Student: The target is a beta-soluble NSF attachment protein-like sequence, possibly a single domain: EDACEIYARAANMFKMAKNWSAAGNAFCQAARLHMQLQNKLDSATSFVDAGNAFKKADPQEAINCLNQAIDIYTDMVSLQPRSGAGMSPQP

The starting binder is a nanobody: QVQLVESGGGLVQAGGSLRLSCAASGRTFSINAMGWFRQAPGKEREIVGAIKWVTGRTYYADSVRGRVTISRDYAQNTVYLQMNSLKPEDTAVYYCAATNRLIELGKASAGDFAYWGQGTQVTVSS

The two are predicted to dock like this:
Amino acid sequence: EDACEIYARAANMFKMAKNWSAAGNAFCQAARLHMQLQNKLDSATSFVDAGNAFKKADPQEAINCLNQAIDIYTDMVSLQPRSGAGMSPQP
Amino acid sequence: QVQLVESGGGLVQAGGSLRLSCAASGRTFSINAMGWFRQAPGKEREIVGAIKWVTGRTYYADSVRGRVTISRDYAQNTVYLQMNSLKPEDTAVYYCAATNRLIELGKASAGDFAYWGQGTQVTVSS
Repeated sequence: EDACEIYARAANMFKMAKNWSAAGNAFCQAARLHMQLQNKLDSATSFVDAGNAFKKADPQEAINCLNQAIDIYTDMVSLQPRSGAGMSPQP
Repeated sequence: QVQLVESGGGLVQAGGSLRLSCAASGRTFSINAMGWFRQAPGKEREIVGAIKWVTGRTYYADSVRGRVTISRDYAQNTVYLQMNSLKPEDTAVYYCAATNRLIELGKASAGDFAYWGQGTQVTVSS
């Protein structure tokens, strides 16, 4: 069973039990796993879900999580050297 | 809620290389950035460089640009400082630092970082 799916299921169970901090923590763990797997969009989405879960229970942690998502989105729209094809590293 | 432990310091000859490590533990998923700072005797603590934790983007101070590389092992919660072409002027206690706050790497200072390691001594001899 995918570890990312396990954390997402746990997060949703915590949401249904109204344990917002545990839900937020579970979404953050999913976000870390997605980033380790290089799934940047899924990672950013998980950080947004964590931020939404923390929103009323821990507003500062919600901001921290949303800032992580912002960093990921900002990195994705920034031009990085194209891998190999159109923009070689200068020797 | 974040604990930082530096390692890898020591004595090295000028022109040599040294790699420092900093292991983070505790509530590490909310770290926005980690940084390396140094403090020579009688001087103020200064930034060496910093890295955005999730994205891996880096910043280096002008005094070390081209001679150091910061990298991280995201899965192991560890950040590294690779120092090459070391000079006696690089002699200092080196500190690892972390922050949960959103920061702009090029404007980061010691006041932006909430969590600090104990420091590791680097001595560069002639």

How does it sit?

Tutor: Every structure and binding effect here is computed, and none is measured. Numbering runs sequentially along each chain, without antibody conventions. The binder lies against a mostly helical surface. In CDR1, R27 forms a salt bridge with target E61, the backbone of residues 29 to 31 hydrogen-bonds to Q68, and N32 bonds to D71. In CDR2, K52 and R57 pair with target D71 and D75, while V54 rests against M35 and I72. CDR3's L102 touches target N67, and framework Y74 lies along R32, M35 and Q36.

Student: Would S30R/R57H make the binder better in the first round?

Tutor: Probably not; it looks worse, and no reliable pose emerges. Binder S30 has a backbone bond to target Q68, and R57 pairs with D75. Arginine may crowd CDR1, while mostly neutral histidine is a poor salt-bridge partner. Either replacement could be responsible, so we keep the starting design.

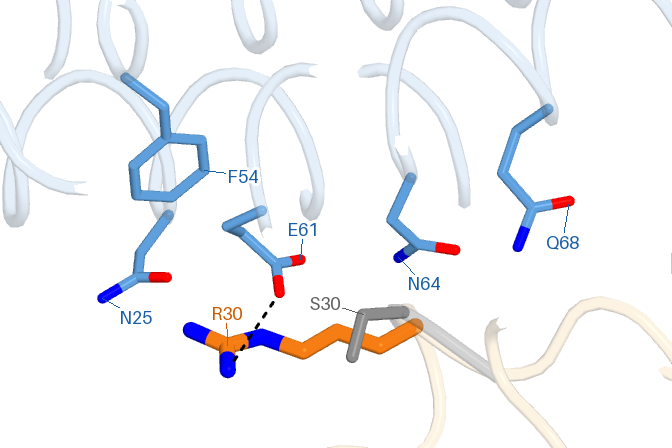
S30R, with the old side chain gray, the new one orange, and target residues including E61, N64 and Q68 blue. Dashes in these pictures mark polar contacts in a single prediction; a bond that most other predictions lack is treated as absent in the text.

Student: Does I31F confer improved recognition of the target?

Tutor: No; predicted recognition is about the same. Both residues bond to target Q68 through their backbone, which may explain why the larger side chain matters little. I31 stays.

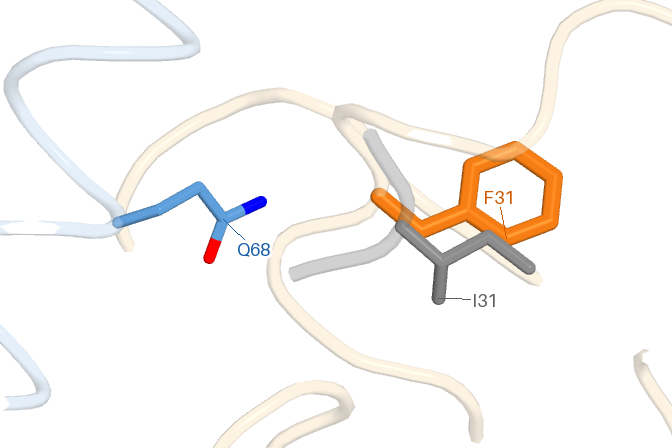
I31F beside target Q68.

Student: Does K52H/R57K impair binding?

Tutor: Yes, predicted binding is severely impaired, with no dependable pose. These CDR2 residues normally pair with target D71 and D75. Histidine largely gives up the positive charge, and lysine keeps it with fewer hydrogen-bond donors than arginine. Disturbing both pairings may be too much, and we keep neither replacement.

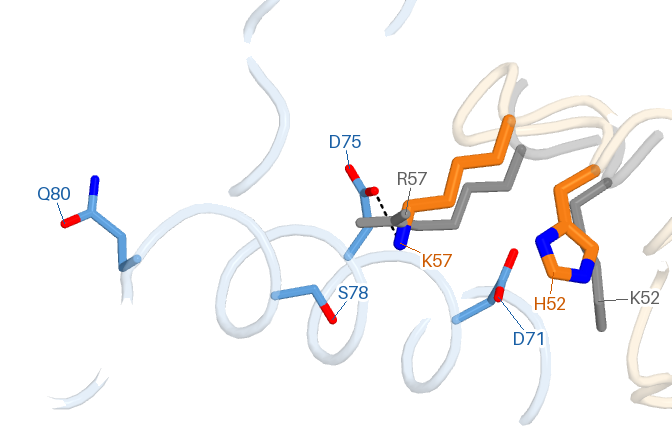
K52H/R57K with target D71, D75, S78 and Q80.

Student: Would V54N make a better binder?

Tutor: Probably, yes, and it becomes the best design so far. In CDR2, valine touches target M35 and I72. Asparagine keeps the I72 contact and adds a hydrogen bond to Q68. That bond plausibly outweighs losing the M35 contact and binder K52's packing against D71.

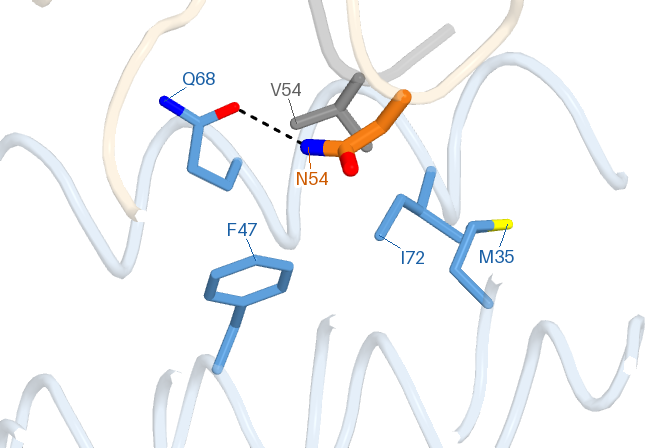
V54N among target M35, F47, Q68 and I72.

Student: Building on that, does T55V/E104D improve recognition?

Tutor: No; recognition looks essentially unaffected in the prediction. At CDR2 position 55, valine preserves threonine's packing against target D71 and D75 and adds I72, as a similarly shaped side chain might. Neither acid at CDR3 position 104 touches the target consistently. The pair is dropped.

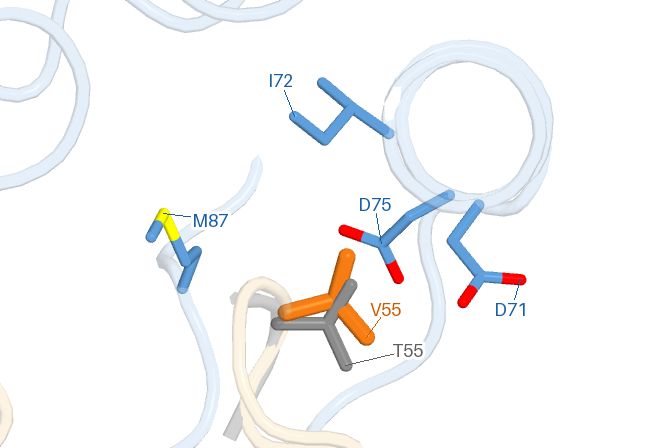
T55V with target D71, I72 and D75.

Student: Does F29T/L102F impair binding?

Tutor: No, it improves predicted binding, and both replacements carry forward. In CDR1, F29 leans on target C28, whereas the smaller threonine meets Q29 and R32. In CDR3, phenylalanine extends leucine's N67 contact to D71. The binder also shifts, and its R57 gains a bond to the backbone of target Q80. The loops may fit better this way, but neither replacement can take sole credit.

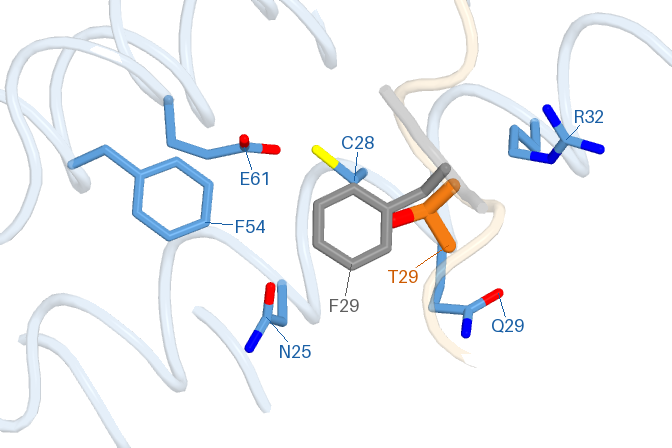
F29T near target C28, Q29 and R32.

Student: Would T29F/N32H help?

Tutor: Probably not; it looks worse than the best design so far, which stands. The restored phenylalanine touches target N25, C28 and Q29 instead of Q29 and R32. Histidine only grazes Q68 and D71, losing asparagine's bond to D71. Binder S30 and R57 also lose their bonds to Q68 and Q80, so the cost may spread across both loops.

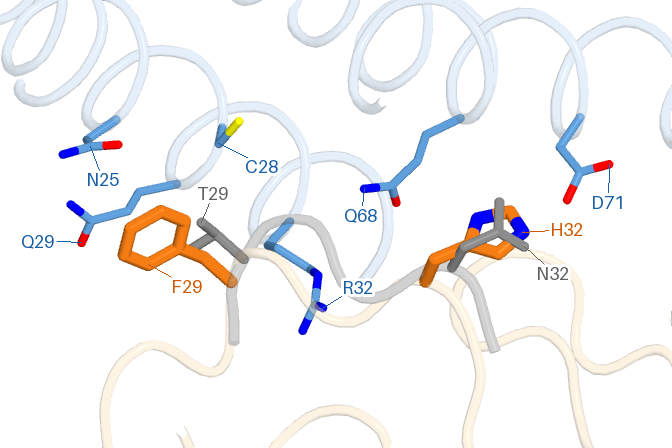
T29F/N32H with target N25, C28, Q29, R32, Q68 and D71.

Student: Does T29G/Y59N give better recognition?

Tutor: No, predicted recognition worsens, so both are discarded. Threonine rests against target Q29 and R32, but glycine merely brushes C28, R32 and F47. CDR2 position 59 has no stable contact either way. Lost packing and a looser CDR1 are plausible causes, though an indirect effect of Y59N remains possible.

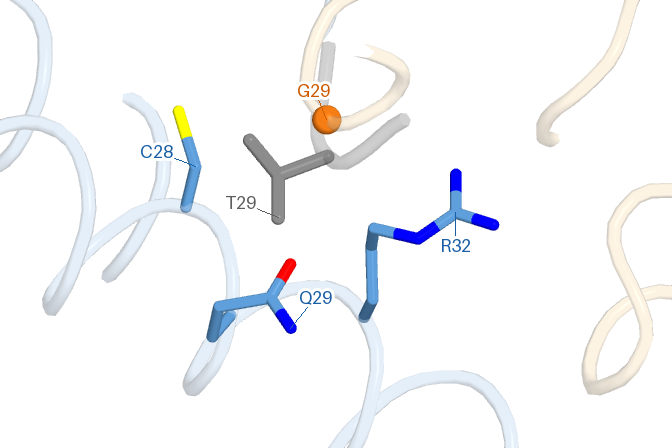
T29G with target C28, Q29 and R32.

Student: Does S30H/W53E harm binding?

Tutor: Yes, the predicted harm is large, and no convincing pose remains. Binder S30 now bonds to target E61 and, through its backbone, Q68; histidine may not fit that space. CDR2's W53 only skims target R32, but glutamate could disturb the loop and brings negative charge toward a partly acidic surface. We keep neither.

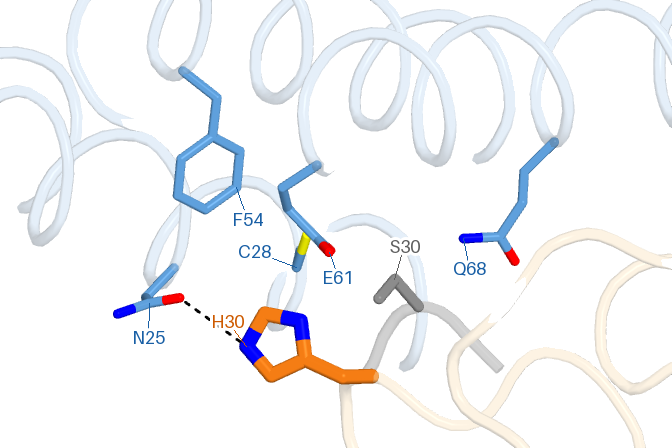
S30H with target F54, E61 and Q68.

Student: Would N54T/F102Y be an improvement?

Tutor: Probably not; it looks far worse and is set aside. Threonine retains the contacts with target Q68 and I72, exchanging F47 for M35. Tyrosine keeps N67 but loses D71. The binder shifts: its S30 and I31 lose their backbone bonds to Q68, and T29 gains one while leaving Q29. Binder K52 and R57 gain packing against D71 and D75. These trades don't clearly explain so large a drop.

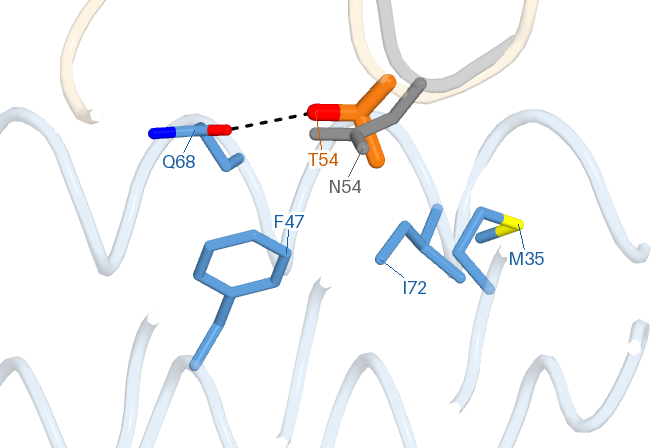
N54T with target M35, F47, Q68 and I72.

Student: Does R57S/F102Y improve recognition?

Tutor: No; predicted recognition is roughly unchanged, and the best design so far stays. Serine gives up arginine's salt bridge to target D75 and its backbone contacts at Q80 and P81, but also removes a positive charge close to R82, which may compensate. Tyrosine again loses D71, with a similar rearrangement around Q68. Since F102Y is tolerated here, suspicion for the previous round falls on N54T, though neither appears alone.

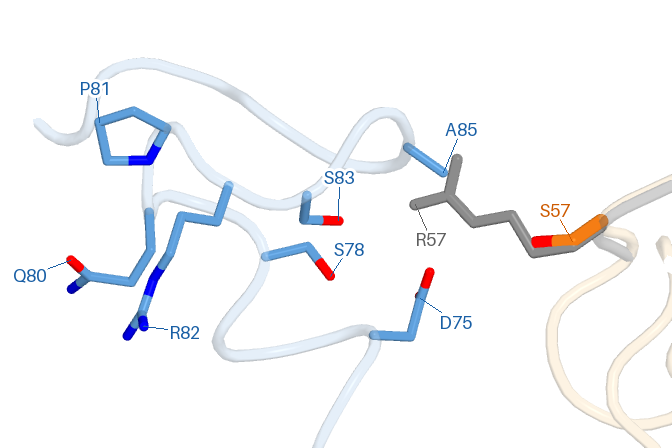
R57S with target D75, Q80, P81 and R82.

Student: Does N32Y/N100G impair binding?

Tutor: No, it is predicted to improve binding, giving a new best design so far. In CDR1, tyrosine keeps a hydrogen bond to target D71 and adds packing against N67 and D71. CDR3 position 100 hardly reaches N64 before or after. CDR1's backbone also resettles: T29 bonds to target R32 and Q68, and S30 to N64, replacing the Q68 bonds from S30 and I31. Tyrosine's ring and hydroxyl offer an explanation, but glycine could help by making room.

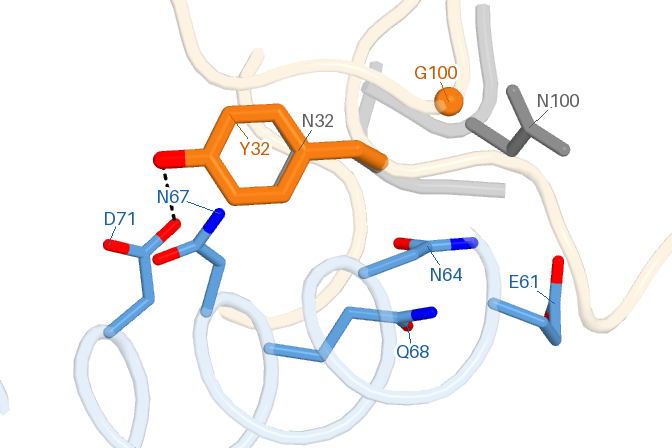
N32Y/N100G with target N64, N67, Q68 and D71.

Student: Would T29V make that design better?

Tutor: Probably not; it looks worse, so T29 stays. Valine keeps the C28 contact and the backbone bond to target R32, and adds packing against Q29 and R32. However, its backbone bond to Q68 disappears, as does binder S30's to N64. The side chains are similar in shape, so threonine's hydroxyl may help position the loop.

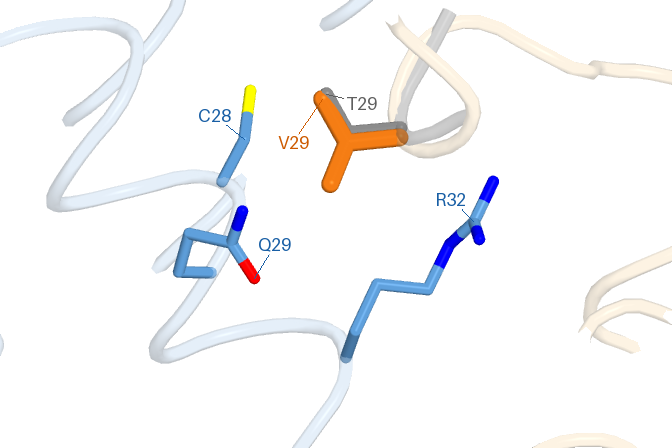
T29V with target C28, Q29 and R32.

Student: Does G100R confer better recognition?

Tutor: No, predicted recognition worsens sharply, and glycine stays. Where glycine scarcely touches target N64, arginine bonds to it through the backbone and forms a salt bridge with E61. Binder I31 and N77 gain bonds too. But binder R27 loses its packing against E61, and T29 loses its C28 contact and R32 bond. The long side chain may compete with R27 and unsettle CDR1, so a new salt bridge need not be a net gain.

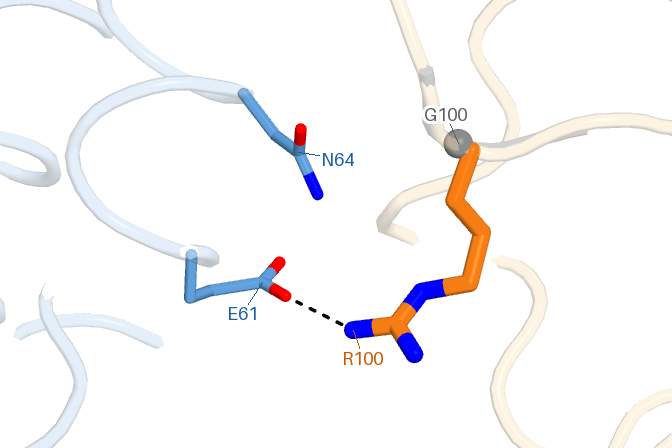
G100R with target E61 and N64.

Student: Does T28Q/I31G impair binding?

Tutor: Yes, severely in the prediction, which finds no trustworthy pose. Both original CDR1 residues bond to target R32 through their backbone. Those atoms remain, but removing branched side chains, especially for glycine, may loosen the shape that presents them. We can't separate the replacements, and both are dropped.

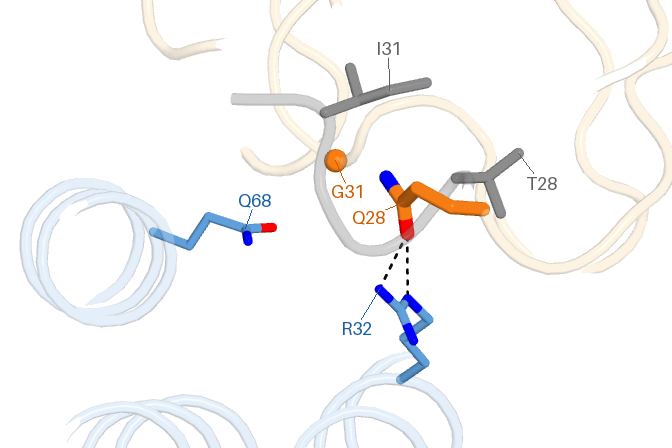
T28Q/I31G with target R32 and Q68.

Student: Would S30W/N54T make the binder better?

Tutor: Probably not; it looks far worse, without a credible pose, and is discarded. Binder S30 bonds to target E61 and N64, where tryptophan may be too bulky. N54 bonds to Q68 and touches I72. Each replacement resembles or repeats one from an earlier unfavorable pair, so either could contribute.

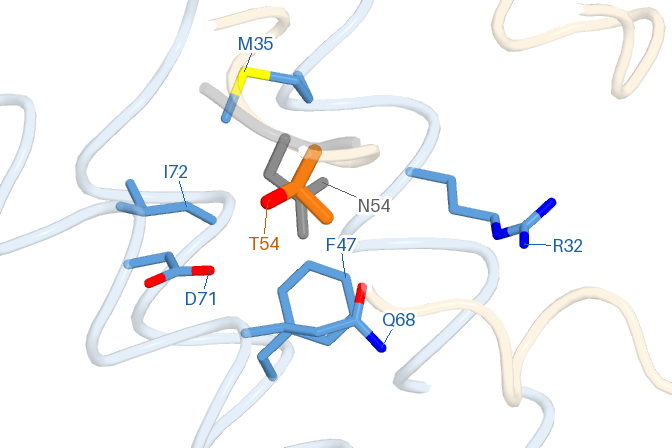
N54T with target F47, Q68 and I72.

Student: Which design comes out best overall?

Tutor: The one carrying F29T/N32Y/V54N/N100G/L102F. It is predicted to be far better than the start, with moderate confidence in its interface. Its sequence is: QVQLVESGGGLVQAGGSLRLSCAASGRTTSIYAMGWFRQAPGKEREIVGAIKWNTGRTYYADSVRGRVTISRDYAQNTVYLQMNSLKPEDTAVYYCAATGRFIELGKASAGDFAYWGQGTQVTVSS

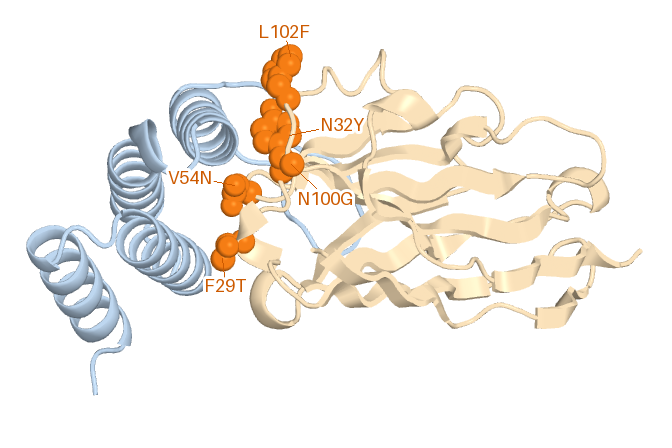
The final complex, with the target pale blue, the binder pale orange, and side chains that differ from the start as orange spheres.

Student: So what does this target want from a binder?

Tutor: The predictions favor a CDR1 whose backbone, from 28 to 31, bonds to target R32, N64 and Q68. That goes with small, polar threonine at binder position 29, serine at 30 reaching target E61, and tyrosine at 32 against N67 and D71. In CDR2, they favor asparagine at 54, bonding to Q68 beside I72.

Binder R27 meets target D58 and E61, K52 meets D71, and R57 meets D75, although R57 appears replaceable in one pairing. Framework Y74 covers target R32, M35 and Q36. In CDR3, G100 and F102 arrive alongside other replacements and make no firm final contacts, so their own value is uncertain.

The clearest replacements to avoid are valine at 29 and arginine at 100. With less certainty, since they appear only in pairs, the predictions also disfavor bulky residues at 30, glycine at 29 or 31, histidine at 32 or 52, and threonine at 54. An added contact seems most useful when it leaves CDR1 well seated.